Mutations at the interface of a nanobody designed against a bacterial nicotinamidase

The target was a bacterial nicotinamidase, an enzyme that hydrolyses nicotinamide to nicotinic acid. Its site consisted mostly of loops rich in proline and other nonpolar residues, bordered by helices.

Target sequence: MQQALLIVDMLNDFVLPHGSLAVPGARHIIPGIRQYLELFRQKAWPVFFVCDEHEPDDPEFIRMGWPPHALRGTPGSQVVDELAPLPGEHLVAKQHYSAFYKTDLEETLQRLGVQEVIVTGVVSNICVLYTAADAVMRGYGVRVPASCVAALTPEEGAFALRQMEQVLGVTVEKE

Starting nanobody sequence: EVQLVESGGGLVQAGGSLRLSCVASGISLSGSLLAWYRQPPGNERDWVATINEEATNYADSVKGRFTVSRDNAKNTLYLQMNSLEPEDTATYYCWDILRRIWGQGTLVTVSS

Predicted structure:
């Protein structure tokens, strides 16, 4: 069974303390994600770095009250150094919450024969949740290691994991 | 009840200074991602500044003139505005990004 690793929005603006939309606890999930990343690299299995990439005038900023973040062409939209992509790994730029919406992710996953995705990163109840939901609806097996995702608040994080497991049928690994 | 209440707005001449306050009640501001936004007359709300426990960030239009700070003991967020310009005229809102709570706003008018 071919698996792929999705590393969602582990970007400077979300992870670094000076990031424009720094997520509490995002730095704590790096070690767990790195373990998956190293394993997938050893096996030459697909790794996808899913990256928010916004224009300065993105209507989402006003609609949701997000400070400008992950702006195209800035360091804020780059993956944190600790998880830096290698040549041959996939970069998926997105402008919306789901990694599947208006991207080439599904086409690439199909071409590679992927049957299951492991979803990691931030934010548990936003991009992670909606990416996992889209993957389930497309017939992929979905796994989410709880130690590899982070939310804006503990309550939203707990809700997101429960929603993924009990409503979406995602395998949530609690370790 | 949970509220964010801004104060300190008013009329000021160009080149002047004002200090805005945002007092939280019913919640603690500690540990949150907090922001100031402003809405110029007839326009959308614009981001001004963000502060968390470790860092501050500013919109280019205010950098070097505005300073955001917090006093967790007083449960208060501050915005010090210096070298004010007529284009800074707006209603200023405080915003708890993590908890999704807006204040009611305080009007700042900068005249020449």
């Amino acid at each position: 069974m071919q698996q792929a690793l999705l590393i969602v929005d582990m970007l400077n603006d979300f992870v670094l303390p000076h990031g424009s939309l720094a997520v509490p606890g995002a730095r704590h999930i790096i070690p767990g994600i790195r373990q998956y990343l190293e394993l997938f690299r050893q096996k030459a299995w697909p790794v996808f770095f899913v990256c928010d990439e916004h224009e300065p005038d993105d209507p989402e900023f006003i609609r949701m009250g997000w400070p400008p973040h992950a702006l195209r062409g800035t360091p804020g939209s780059q993956v944190v150094d600790e998880l830096a992509p290698l040549p041959g790994e996939h970069l998926v730029a997105k402008q919306h919450y789901s990694a599947f919406y208006k991207t080439d992710l599904e086409e690439t996953l199909q071409r590679l024969g992927v049957q299951e995705v492991i979803v990691t990163g931030v934010v548990s109840n936003i991009c992670v949740l909606y990416t996992a939901a889209d993957a389930v609806m497309r017939g992929y097996g979905v796994r989410v290691p709880a130690s590899c995702v982070a939310a804006l608040t503990p309550e939203e994080g707990a809700f997101a994991l429960r929603q993924m497991e009990q409503v979406l049928g995602v395998t949530v690994e609690k370790e | 009840e949970v509220q964010l209440v801004e104060s300190g707005g008013g009329l000021v001449q160009a080149g002047g200074s004002l200090r805005l306050s945002c007092v939280a009640s019913g919640i603690s501001l500690s540990g949150s991602l907090l922001a100031w936004y402003r809405q110029p007359p007839g326009n959308e709300r614009d981001w001004v500044a963000t502060i968390n426990e470790e860092a501050t960030n500013y919109a280019d239009s205010v950098k070097g003139r505005f300073t955001v700070s917090r006093d967790n003991a007083k449960n208060t967020l501050y915005l010090q505005m210096n070298s004010l310009e007529p284009e800074d005229t707006a209603t200023y809102y405080c915003w708890d990004i993590l908890r999704r709570i807006w204040g009611q706003g305080t009007l700042v008018t900068v005249s020449s």

Binding was never measured, and all structures and outcomes described here were computed predictions. Residues were numbered sequentially along each chain, without an antibody numbering scheme. Each mutant was made from, and compared with, the best design so far, called the template.

In the starting nanobody, L33 of the CDR1 loop lay against target L21. In CDR2, N52 hydrogen-bonded to the backbone of target P17, while E54 and A55 met target P17 and H18, respectively. CDR3 residues W95, I97 and R100, with framework residues Y37, E44 and W47, engaged the target between I62 and P68, and CDR3 residue L98 reached target P24 and L152.

Mutant 1 combined A55->P in CDR2 with I97->L and R100->W in CDR3, and was predicted to bind far more weakly. In the template, I97 rested on target W66 and P67, and R100 both touched W66 and hydrogen-bonded to the backbone of target M64. The mutant could not be placed reliably on the target. Disruption around W66 was a plausible cause, as was proline constraining the loop beside target H18.

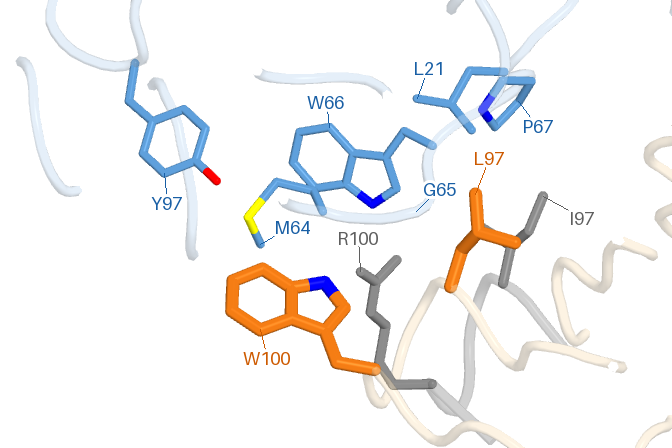
Binder R100->W and I97->L near target M64, W66 and P67, with old side chains gray, new ones orange and target residues blue. Throughout, dashed lines are the polar contacts of just the one model drawn; the text follows the consensus of the predictions, so the two can differ.

Mutant 2 carried N52->L and A55->K, which together were predicted to impair binding severely. Leucine lacked the polar side chain that suited N52 to the backbone of target P17, and lysine was much longer than the alanine against target H18. No dependable binding mode emerged, so either could have been responsible.

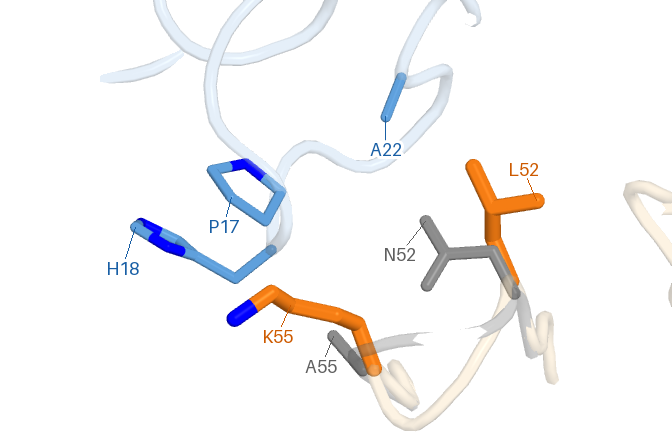
Binder N52->L and A55->K, overlaid on the template's pose, beside target P17, H18 and A22.

With G31->D and L33->G in CDR1 and L98->F in CDR3, mutant 3 was predicted to bind more tightly. F98 kept the contacts with target P24 and L152, and its ring may have covered that nonpolar patch better. G33 gave up the contact with target L21, and position 31 had no consistent partner before or after. Elsewhere, binder T50 settled on target P67, binder N52 moved its hydrogen bond from the backbone of target P17 to that of G19, and binder Y37 lost its bond to target W66. The gain could not be assigned to one mutation, and all three entered the new template.

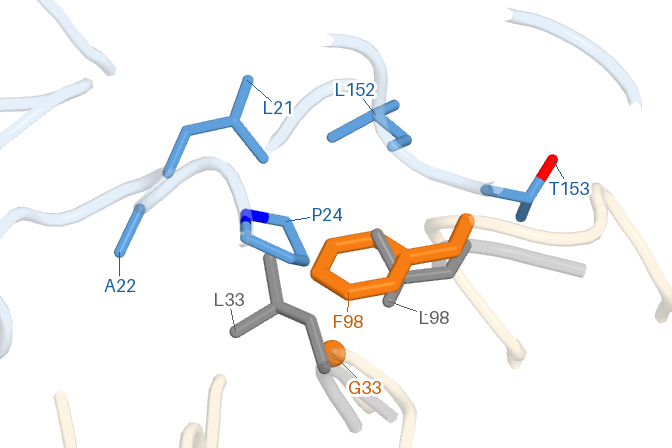
Binder L98->F and L33->G with target L21, P24 and L152.

Mutant 4 altered CDR2 through T50->P, N52->S and E54->K, and was predicted to bind worse. P50 lost the contact with target P67, S52 only grazed target P17 and H18 instead of bonding to G19, and K54 lay on H18 where glutamate had lain on P17. Binder R100 also shifted its packing from target W66 to M64. The pattern suggested that CDR2 sat less snugly on the site.

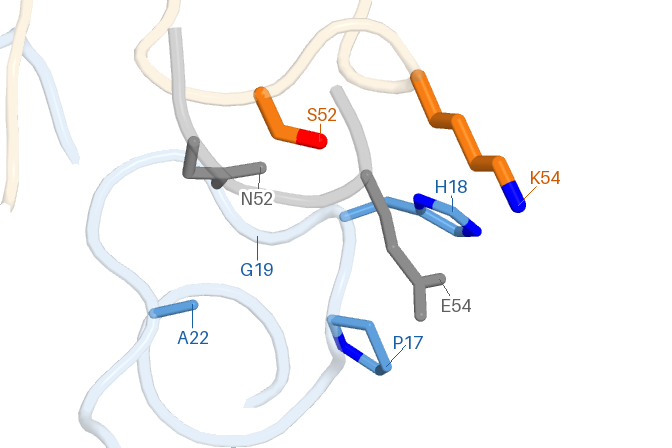
Binder N52->S and E54->K beside target P17, H18, G19 and A22.

The mutations N52->D, I97->S and R100->K in mutant 5 were predicted to impair binding greatly, and the modelled complex was too uncertain to read. Unlike asparagine, a charged aspartate side chain could not donate a hydrogen bond to the target backbone at G19. Serine offered target W66 and P67 little nonpolar surface, and lysine lacked the flat guanidinium group that may have suited target M64 and W66.

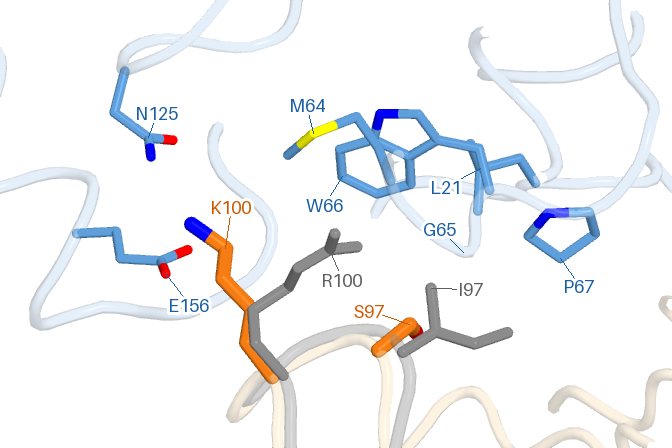
Binder R100->K and I97->S, overlaid on the template's pose, near target M64, W66 and P67.

Mutant 6, bearing N52->K and F98->L, was predicted to bind much worse and had no well-defined position on the target. Leucine had contacted target P24 and L152 in the starting design, so suspicion fell more on the long lysine replacing the partner of target G19. The mutations were not separated, however.

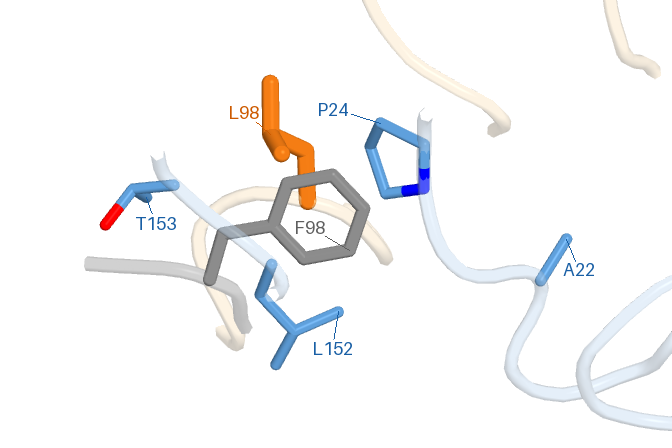
Binder F98->L beside target A22, P24, L152 and T153.

For mutant 7, T50->K and A55->G, the prediction was much weaker binding. Binder T50 and A55 had lain against target P67 and H18, and no trustworthy new contacts were obtained. A long, charged side chain may have fitted poorly against the proline, while glycine removed the methyl group beside the histidine.

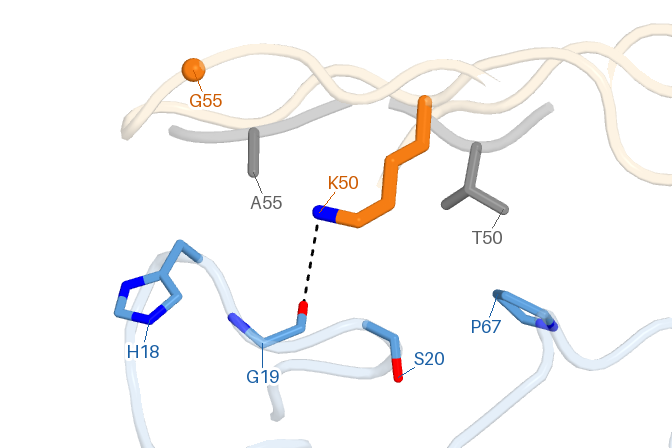
Binder T50->K and A55->G with target H18, S20 and P67.

Mutant 8 introduced T50->L, N52->Y and R99->A, and was predicted to bind far more weakly. No convincing complex was found. Binder R99 had only brushed target T153, so crowding by the larger CDR2 side chains, at the former contacts with target P67 and G19, seemed the likelier explanation.

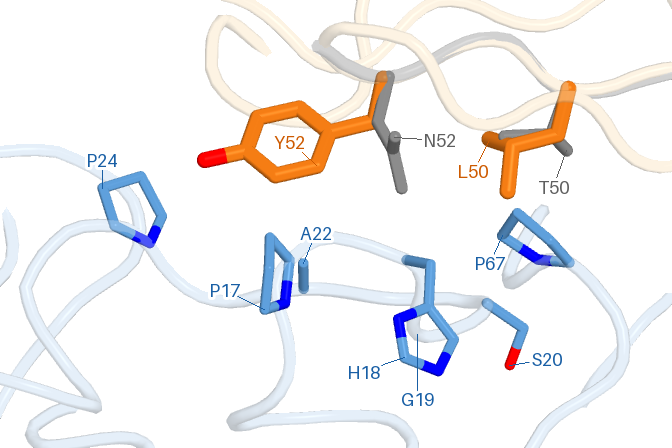
Binder N52->Y and T50->L, overlaid on the template's pose, near target G19, A22 and P67.

Together, T50->R, A55->R and R99->Q in mutant 9 were predicted to impair binding sharply. Long, positive arginines replaced the compact residues facing target P67 and H18, and glutamine replaced a marginal partner of target T153. Lack of room was a reasonable inference, although the nanobody's placement was too uncertain to confirm it.

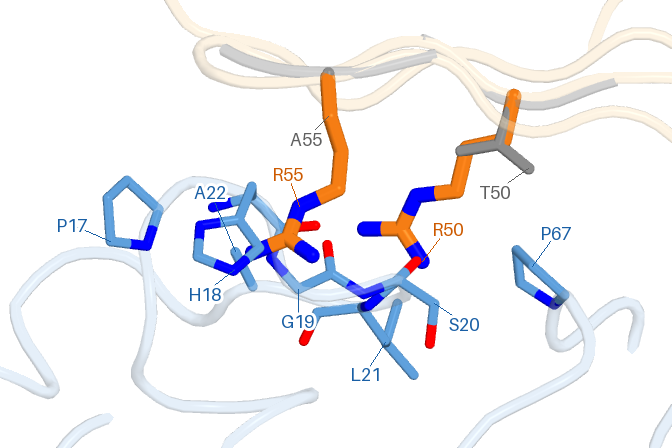
Binder T50->R and A55->R, overlaid on the template's pose, beside target H18, S20 and P67.

Mutant 10 paired A55->M with R99->H and was predicted to bind much worse, without a reliable orientation. Because binder R99 had made only glancing contact with target T153, the result hinted that methionine suited target H18 less well than alanine. A role for R99 in shaping CDR3 remained possible.

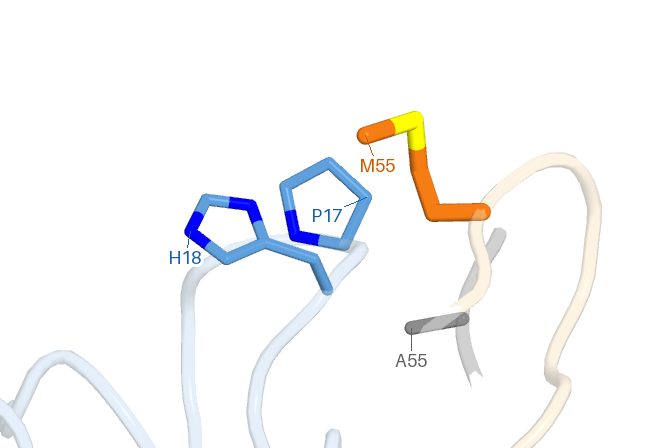
Binder A55->M next to target P17 and H18.

With N57->K in CDR2 and I97->T, mutant 11 was predicted to bind far more weakly, and its contacts could not be resolved. Binder N57 had scarcely reached target S20, whereas I97 had rested on the rings of target W66 and P67. Threonine kept the branched shape but was smaller and polar, probably a poorer match for those rings.

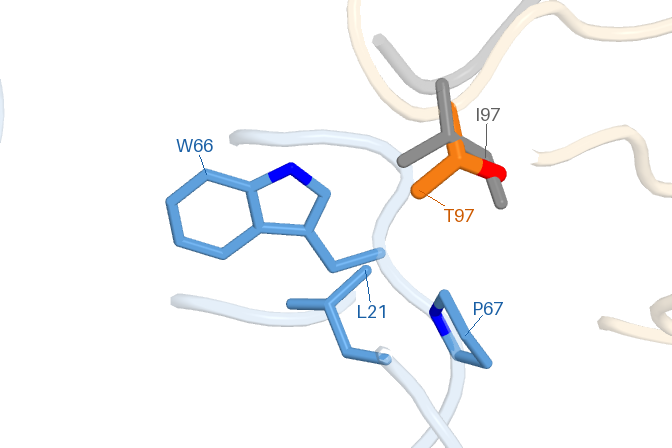
Binder I97->T with target L21, W66 and P67.

Mutant 12 contained T50->V and F98->Y and was predicted to bind much worse. Yet V50 still met target P67, and Y98 retained target P24 and L152 while adding a hydrogen bond to the backbone of A22. Binder Y37 also regained its bond to target W66, and binder R100 gained packing against target M64. These contacts did not explain the decline.

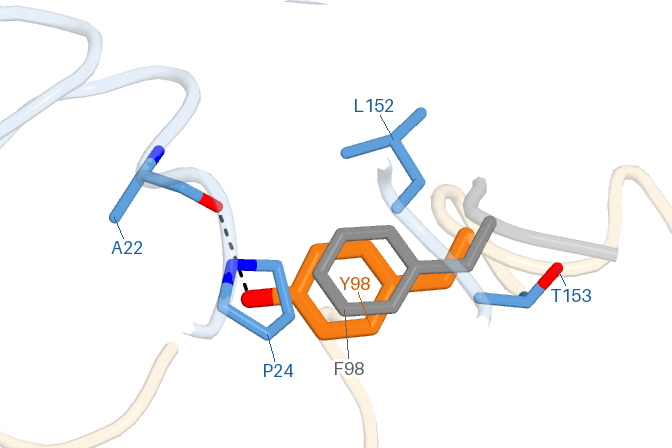
Binder F98->Y beside target A22, P24 and L152.

In mutant 13, E54->W and I97->L were predicted to impair binding severely, leaving no credible arrangement of the two proteins. Tryptophan added considerable bulk where glutamate had met target P17. Leucine preserved the nonpolar character facing target W66 and P67 but moved the branch point, so shape may have mattered there, as in mutant 1.

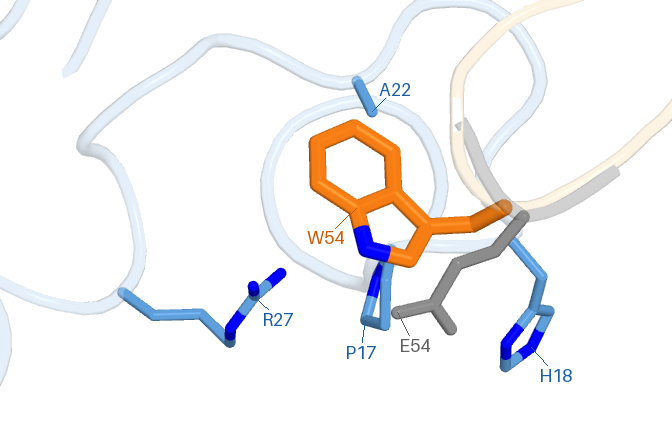
Binder E54->W, overlaid on the template's pose, near target P17, H18 and R27.

Mutant 14 combined S32->Y in CDR1 with N52->S and was predicted to bind better. Binder S32 had lacked a consistent partner, whereas Y32 lay against target P24. S52 kept the hydrogen bond to the backbone of target G19 and added one to that of A22. Binder E53 now touched target P17, the backbone of binder E54 bonded to that of P17, and binder I97 reached target L21. The shorter serine may have let CDR2 approach more closely, but it had not formed these bonds in mutant 4, so any benefit apparently depended on its surroundings. Both mutations entered the template.

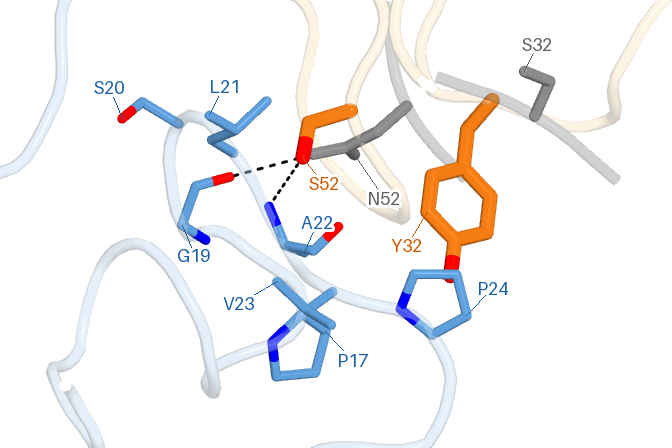
Binder N52->S and S32->Y with target P17, G19, A22 and P24.

Mutant 15, carrying Y32->S, S52->N and F98->T, was predicted to bind far more weakly and could not be positioned with confidence. The first two mutations removed the ring on target P24 and the serine bonded to target G19 and A22, leaving the equivalent of mutant 3 with F98->T alone. Since mutant 3 had formed a defined complex, this implicated threonine, presumably too small and polar to cover target P24 and L152.

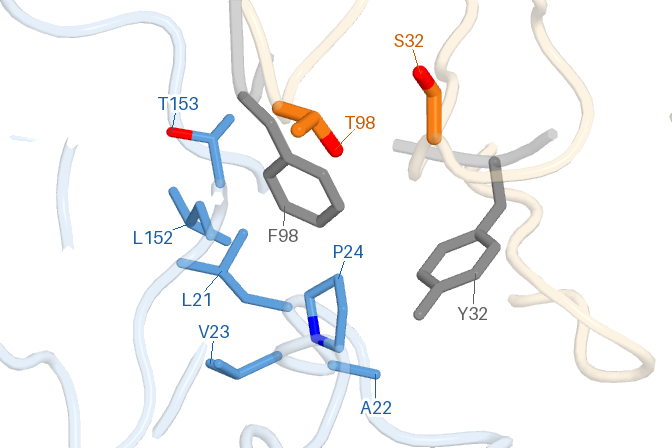
Binder F98->T and Y32->S near target A22, P24 and L152.

The mutations E54->F, N57->D and F98->Y in mutant 16 were predicted to impair binding greatly. In the template, E54 had packed and bonded to target P17, N57 had skimmed target S20, and F98 had covered target P24 and L152. Without a reliable complex the cause remained open, although Y98 had also accompanied a large decline in mutant 12.

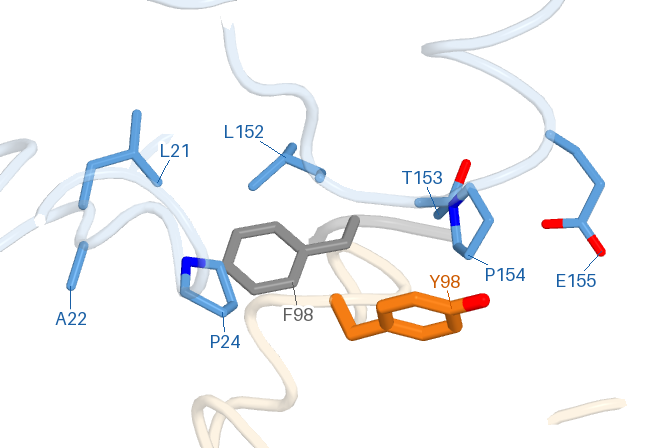
Binder F98->Y among target A22, P24, L152 and T153.

The best design overall was mutant 14, which carried G31->D, S32->Y, L33->G, N52->S and L98->F. It was predicted to bind far more tightly than the starting nanobody, with moderate confidence in the modelled interface.

Final nanobody sequence: EVQLVESGGGLVQAGGSLRLSCVASGISLSDYGLAWYRQPPGNERDWVATISEEATNYADSVKGRFTVSRDNAKNTLYLQMNSLEPEDTATYYCWDIFRRIWGQGTLVTVSS

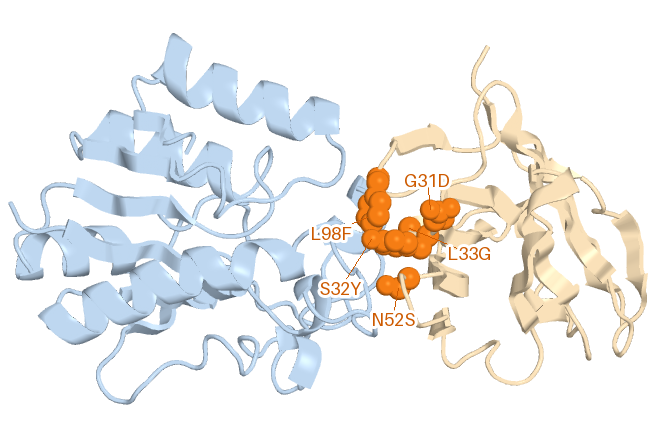
The whole final complex, with the target pale blue, the binder pale orange and side chains differing from the start as orange spheres.

The predictions favored a binder that covered the target's nonpolar loop residues and hydrogen-bonded to their exposed backbone. Aromatic side chains suited target P24, which met binder Y32 and F98, the latter also reaching target L152. Branched, nonpolar binder I97 lay on target L21, W66 and P67, beside binder R100, which bonded to the backbone of target M64. Binder Y37 and W95 bonded to target G65, binder W47 covered target P67 and P68, and binder E44 touched target I62, but these four were never varied.

In CDR2 the predictions favored compact residues: T50 on target P67, S52 bonded to target G19 and A22, and A55 on target H18. Binder glutamates E53 and E54 lay on target P17, with E53 also forming a salt bridge to target R27. The changes to avoid, inferred mostly from combined mutations, were long or bulky side chains at binder positions 50, 52 and 55, aromatics or lysine at 54, replacement of I97 or R100, and threonine or tyrosine at 98.